# Nanobody design against the YtxJ helix face

A histidine set among the acidic side chains of a helix marks this site on YtxJ, a bacillithiol system redox-active protein from an Acidobacteriota bacterium.

Target sequence: MSILTPLADVTDLDAAIAESRERPVLLFKHSRYCGVSCEALDELHAHIDAAGGNTAYKIITVQTHRPVSDAAAQRLGVRHETPQALLLRHGKVIWNASHFRITVTELNRATDGN

Starting nanobody: QVQLVESGGGLVQPGGSLRLSCVASGFEDDFFDINPMGWFRQAPGKEREGLSRILSSYRPYTSYSDSVKGRFTISRDNAKNTVYLQMNSLKPEDTAVYYCARIVYFRGKYWEADYWGQGTQVTVSS

Predicted structure:
Amino acid sequence: MSILTPLADVTDLDAAIAESRERPVLLFKHSRYCGVSCEALDELHAHIDAAGGNTAYKIITVQTHRPVSDAAAQRLGVRHETPQALLLRHGKVIWNASHFRITVTELNRATDGN
Amino acid sequence: QVQLVESGGGLVQPGGSLRLSCVASGFEDDFFDINPMGWFRQAPGKEREGLSRILSSYRPYTSYSDSVKGRFTISRDNAKNTVYLQMNSLKPEDTAVYYCARIVYFRGKYWEADYWGQGTQVTVSS
Repeated sequence: MSILTPLADVTDLDAAIAESRERPVLLFKHSRYCGVSCEALDELHAHIDAAGGNTAYKIITVQTHRPVSDAAAQRLGVRHETPQALLLRHGKVIWNASHFRITVTELNRATDGN
Repeated sequence: QVQLVESGGGLVQPGGSLRLSCVASGFEDDFFDINPMGWFRQAPGKEREGLSRILSSYRPYTSYSDSVKGRFTISRDNAKNTVYLQMNSLKPEDTAVYYCARIVYFRGKYWEADYWGQGTQVTVSS
């Protein structure tokens, strides 16, 4: 069973990065006032509903948790975008997608067999 | 702690309507709007049945069980941390305790939820 877990602070982010040593971790950066981000979030939920693997799913809402979002970009070495999906293994981003590229099909492909 | 409180239940005649409300509190750091929310019901002697799910506040995406599709409408108002269930064309078989919950798994007829409310009674009878 997969659950989308919010990251409330930088400690939660660091724990999520550490978790990527045990299993894939997908971080989703959400902009709560953006229609594209809401559509991507719905795609993410649909992917999670059908997912059969052991990927952990985390969400950062940028408007309310900017320090967490900034830390993610800094620690992972990726340019910030919203919406943005980052797949982590062993502390590194192994796949990412932003905006309209965040679809069930692309999420399934990224998490399948990685 | 997440708390969900349902209201709006009561006694109604067949063919009537009711609007249920579910007010949420305690979602960490205003995360209410990112959580899929749903309505369930449980009639005496029956298992709890999933009725409807809603995903996003910006452009609502909704799902319905076959038993209520076309008669019930789910909606949400994230500014008020509230989920609604508009129930029209009510039938005696709709008599049940209705629960609001956060949906953690949804695939076809398989519905799982956490953070349940206490429920509100709906009775449809002449």

However plausible they look, all structures and binding effects here are computed, not measured. Numbering runs sequentially along each chain and follows no antibody scheme.

That histidine, target His45, meets Ile34 and Pro36 of the binder's first recognition loop, CDR1. CDR2 lies along the same helix, and CDR3 reaches the target's N-terminus. Each candidate mutates the baseline, meaning the best binder so far, and is compared with it.

## CDR2 at the start of the helix

Tyr58→His replaces a ring that rests on target Gly35 and Cys38. Predicted binding is essentially unchanged, and the baseline keeps tyrosine. Histidine contacts target Cys38 and Glu39, while binder Val104 picks up target Met1. Either ring seems acceptable here.

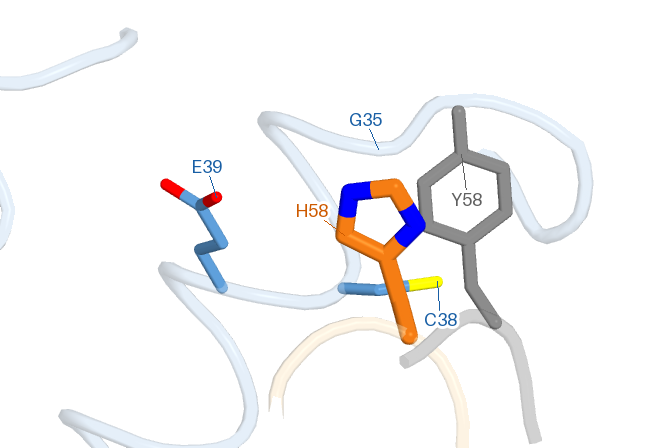
Tyr58→His beside target Gly35, Cys38 and Glu39, with the old side chain gray, the new one orange and target residues blue. Dashes in these pictures mark polar contacts in a single prediction; some don't hold up in repeat predictions, and the text doesn't count them.

Ser56→Thr adds a methyl group to a residue that only grazes target Cys38 and Asp42. Predicted binding is greatly improved, and this becomes the baseline. The pose shifts, and Thr56 hydrogen-bonds to target Asp42 through backbone and side chain. Binder Ser57 gains contact with target Cys38 and a backbone hydrogen bond to Asp42, and binder Asp30 bonds to target Thr61. Binder Phe31 leaves target Pro6 and His65, and binder Tyr58 leaves target Gly35. The branched threonine may steady the loop in a better arrangement against the helix.

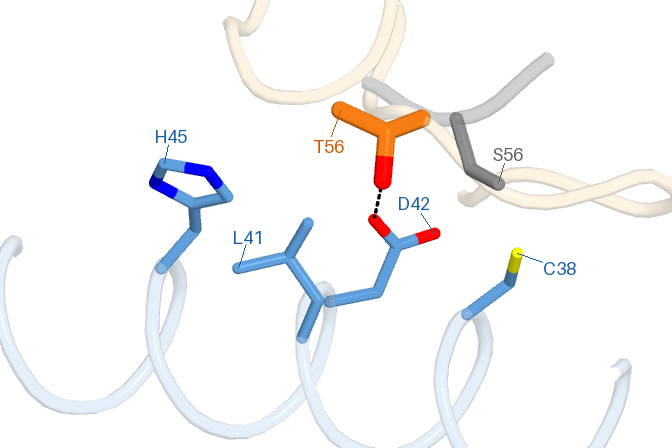
Ser56→Thr with target Cys38, Leu41, Asp42 and His45.

## Around target His45 and the neighboring strands

Ile34→Tyr/Leu55→Ile alters both loops. Ile34 sits against target Leu41 and Ile59, with a backbone hydrogen bond to His45, and Leu55 covers target Asp42 and His45. The candidate ranks far worse. It has no reliable pose, and although tyrosine's bulk or isoleucine's branching could spoil the fit, their effects cannot be separated.

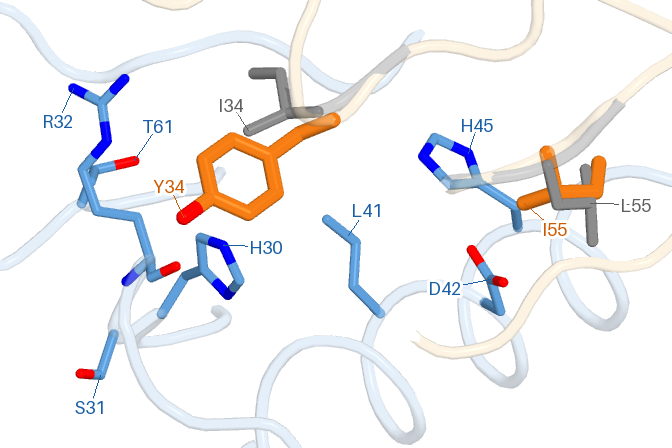
Ile34→Tyr/Leu55→Ile laid onto the baseline pose, near target Leu41, Asp42 and His45.

Asp30→Arg/Leu55→Lys puts positive charges in place of the hydrogen-bond partner of target Thr61 and the leucine over target Asp42 and His45. Computed binding goes down sharply. The binder's placement is too uncertain to show which mutation is responsible.

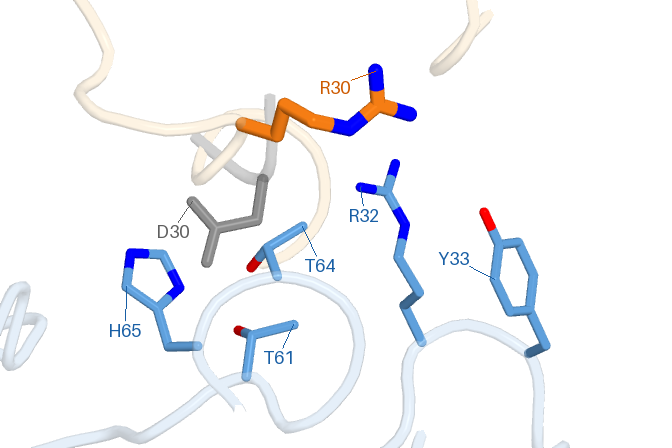
Asp30→Arg with target Arg32, Thr61 and His65.

Leu55→Lys alone isolates the change over target Asp42 and His45. Predicted binding is greatly reduced, again without a dependable pose. Lysine is therefore enough to produce a large loss, and the effect of Arg30 stays unknown.

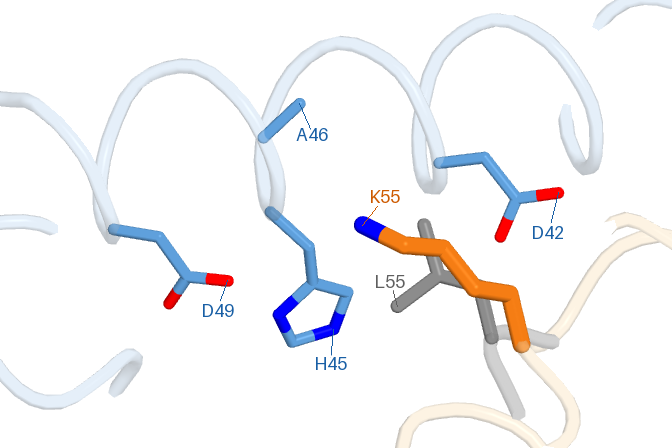
Leu55→Lys with target Asp42, His45, Ala46 and Asp49.

Leu55→Arg offers the same target pair, Asp42 and His45, a flatter charged group. This candidate ranks far worse, and no convincing complex emerges. Despite the nearby acids, the spot appears to need compact nonpolar packing more than an opposite charge.

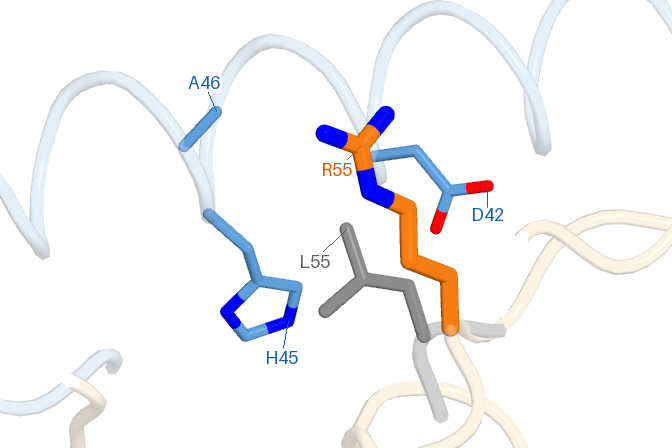
Leu55→Arg with target Asp42, His45 and Ala46.

In CDR3, Val104→Leu lengthens a side chain that touches target Met1. Computed binding goes down. Leucine lies against target Ile3 instead, and binder Phe106 gains a backbone hydrogen bond to target Asp49. These contacts do not explain the loss.

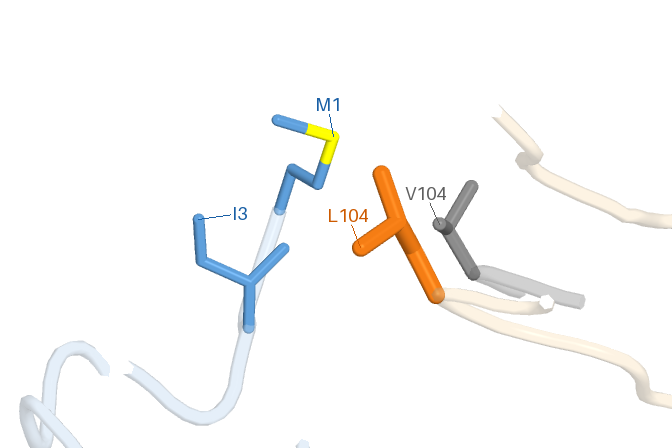
Val104→Leu with target Met1 and Ile3.

Leu55→Asn sets a polar group of roughly leucine's shape over target Asp42 and His45. Predicted binding is much reduced, with no trustworthy pose. Since a neutral amide fares as poorly as lysine and arginine, leucine's hydrophobic surface is probably what matters.

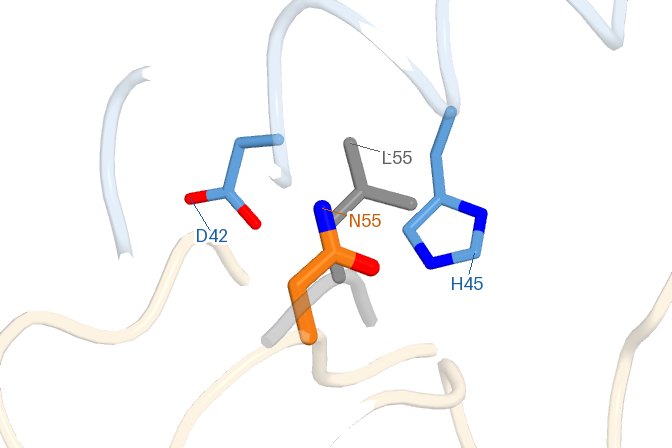
Leu55→Asn with target Asp42 and His45.

Asp30→Lys/Asn35→Ala reverses the charge beside target Thr61 and trims a residue that only brushes target His45. The pair ranks far worse and cannot be placed with confidence. Repulsion between lysine and target Arg32 is conceivable, but so is a role for Asn35 in shaping the loop.

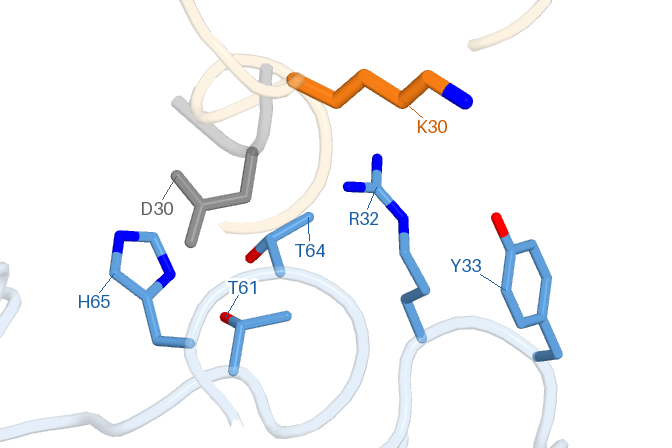
Asp30→Lys with target Arg32, Thr61 and Thr64.

Pro36→Gln/Arg53→Asn removes both the ring against target His45 and a salt bridge to target Asp49. Computed binding goes down steeply. The model settles on no clear pose, and either loss could account for the result.

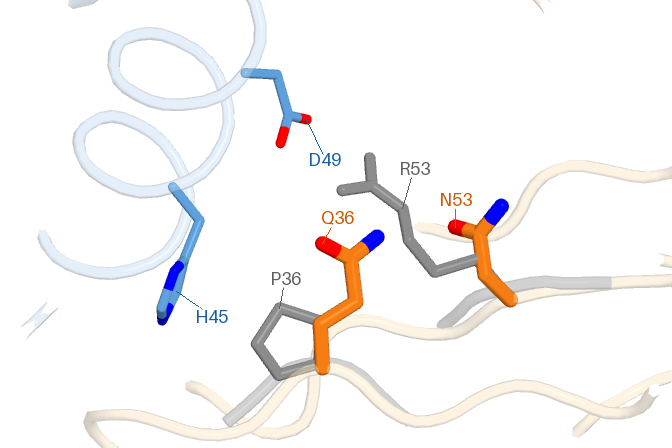
Pro36→Gln/Arg53→Asn laid onto the baseline pose, with target His45 and Asp49.

Pro36→Gly takes away the ring on target His45 while leaving binder Arg53 in place. Predicted binding is greatly reduced, so the baseline still carries only Ser56→Thr. No reliable contacts can be read, but glycine plausibly costs both a packing surface and the backbone rigidity that proline provides.

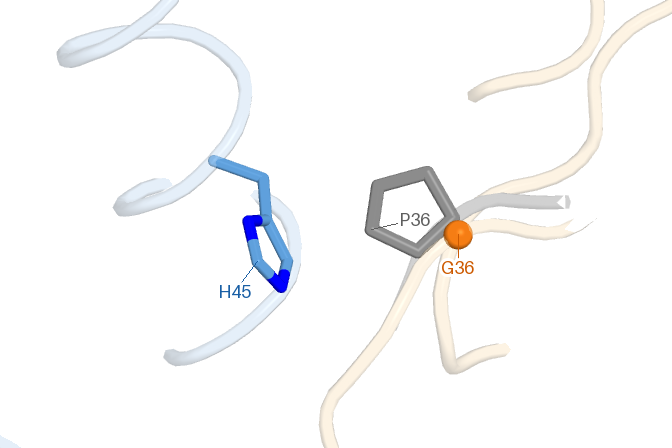
Pro36→Gly with target His45.

## The acidic flank at target Glu43 and Asp49

Tyr61→Arg replaces a ring that scarcely reaches target Asp42 and Glu43. The candidate ranks better and becomes the baseline. Arg61 forms a salt bridge with target Glu43, suggesting that a long, positive side chain can use an acid that tyrosine leaves largely unengaged.

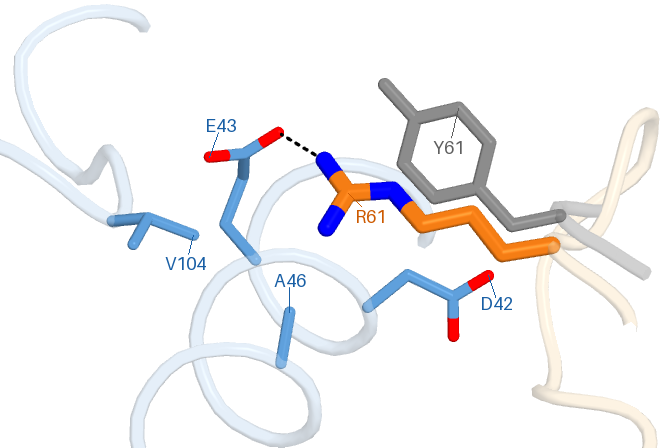
Tyr61→Arg with target Asp42, Glu43 and Ala46.

Arg61→Trp exchanges that partner of target Glu43 for a large aromatic group. Predicted binding is reduced, and arginine stays. Tryptophan leans on target Ala46, but packing against so small a side chain apparently does not repay the lost salt bridge.

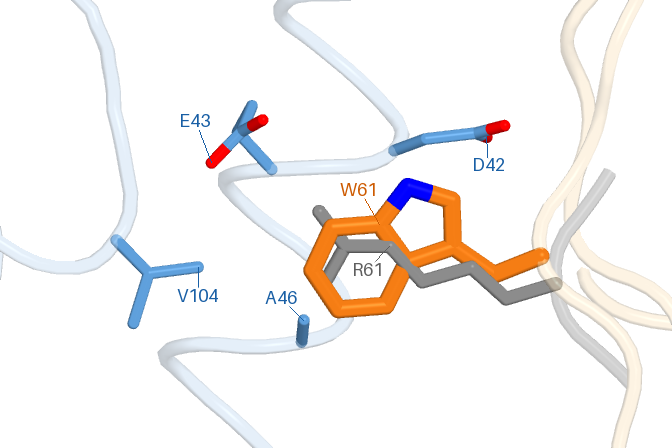
Arg61→Trp with target Asp42, Glu43 and Ala46.

Ile103→Ala/Phe106→Trp shrinks a CDR3 residue with no lasting target contact and enlarges one resting on target Asp49. Computed binding goes up, and both mutations join the baseline. Ala103 still makes no steady contact, while Trp106 forms a backbone hydrogen bond to target Asp49. Binder Tyr105 now also touches that aspartate, and binder Asp29 gains a salt bridge to target Arg32. The loop may sit more favorably, though neither mutation can take the credit alone.

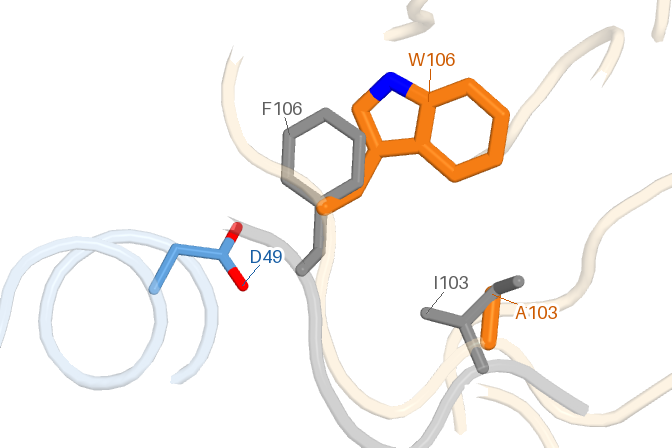
Ile103→Ala/Phe106→Trp with target Asp49.

## From target Asp42 across to Arg32

Thr56→Ser restores the original residue where threonine hydrogen-bonds to target Asp42. It ranks worse, and threonine is retained. Serine keeps the same hydrogen bonds, and binder Arg61 adds contact with target Asp42, so the contacts do not explain the drop. Threonine's advantage may lie in restricting local motion.

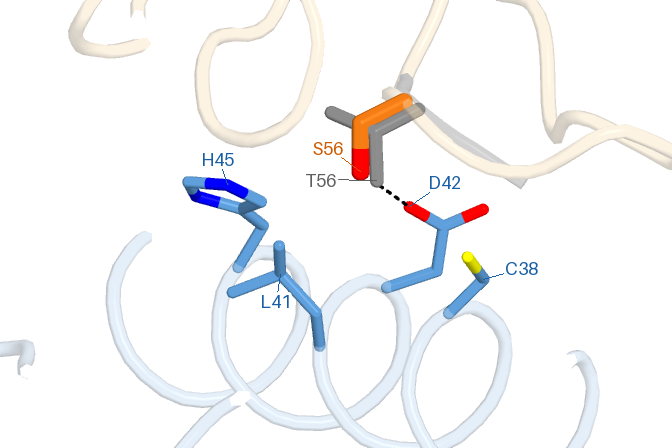
Thr56→Ser with target Cys38, Leu41, Asp42 and His45.

Ile34→Trp/Glu112→Phe introduces aromatic groups where isoleucine meets target Leu41, Ile59 and His45, and where glutamate meets target Met1. Predicted binding is greatly reduced. Trp34 keeps target Ile59 and the backbone bond to His45 but trades Leu41 for Leu4 and Pro6, while Phe112 touches target Met1 and Ile3. Tryptophan may be too large for isoleucine's niche, although replacing Glu112 could also be costly.

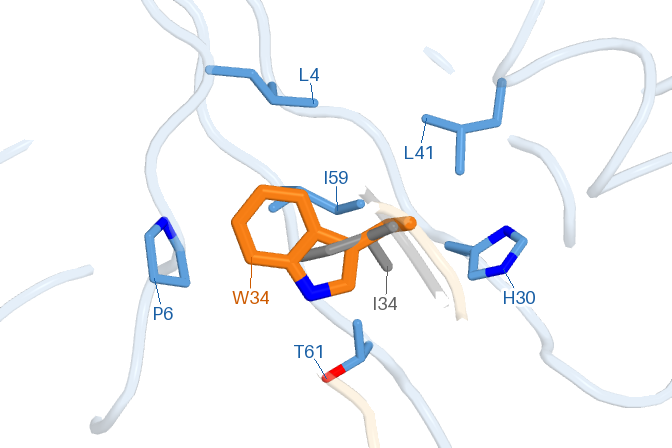
Ile34→Trp with target Leu4, Pro6, Leu41 and Ile59.

Asp29→Thr neutralizes a residue that touches target Thr64 and holds target Arg32 by a salt bridge and a backbone hydrogen bond. Computed binding is about the same, and the baseline stands. Threonine loses the Thr64 contact but keeps the backbone bond, and a new hydrogen bond to target Arg32 may compensate for the missing salt bridge.

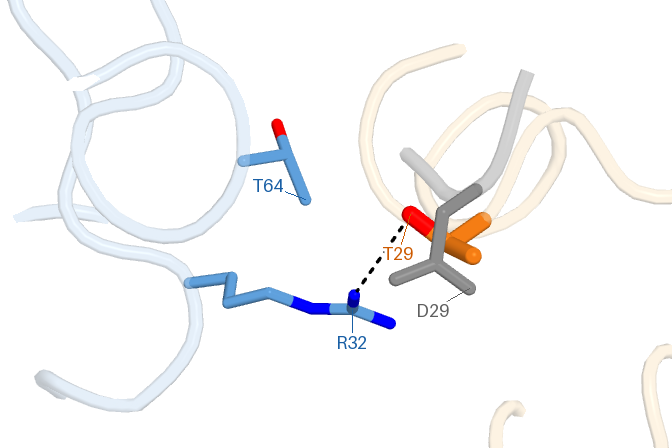
Asp29→Thr with target Arg32 and Thr64.

## The interface as a whole

The best design carries Ser56→Thr/Tyr61→Arg/Ile103→Ala/Phe106→Trp. It ranks far better than the start, and its interface is predicted with confidence.

Final sequence: QVQLVESGGGLVQPGGSLRLSCVASGFEDDFFDINPMGWFRQAPGKEREGLSRILTSYRPRTSYSDSVKGRFTISRDNAKNTVYLQMNSLKPEDTAVYYCARAVYWRGKYWEADYWGQGTQVTVSS

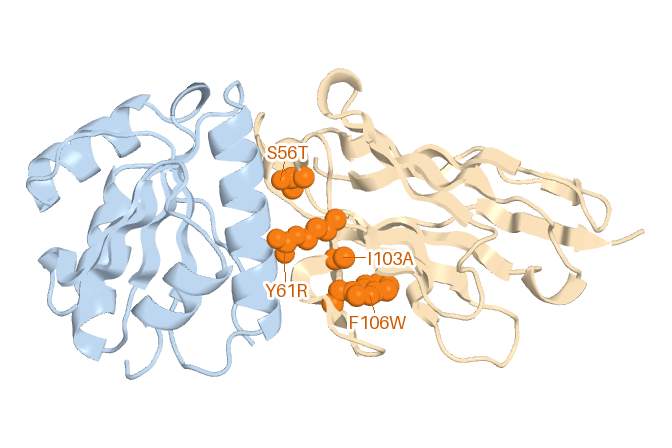
The final complex, with the target pale blue, the binder pale orange and side chains that differ from the start as orange spheres.

The predictions favor a compact nonpolar center around target His45. Binder Ile34 fits against target Leu41 and Ile59, while binder Pro36 and Leu55 lie on the histidine itself. Beside them, small hydroxyl-bearing residues at binder positions 56 and 57 hydrogen-bond to target Asp42, with threonine preferred at 56.

Around this center, the favored design matches charges: binder Arg53 with target Asp49, binder Arg61 with target Glu43, and binder Asp29 and Asp33 with target Arg32. Threonine serves about as well at 29, and binder Asp30 supplies a hydrogen bond to target Thr61. In CDR3, the predictions prefer valine to leucine at 104, against target Met1 and Ile3, and favor Ala103 with Trp106 as a pair.

They argue against positive or polar side chains at binder position 55, glycine at 36 and aromatic rings in place of Arg61. Large aromatics at 34 and positive charges at 30 also warrant caution, though that evidence comes only from paired mutations.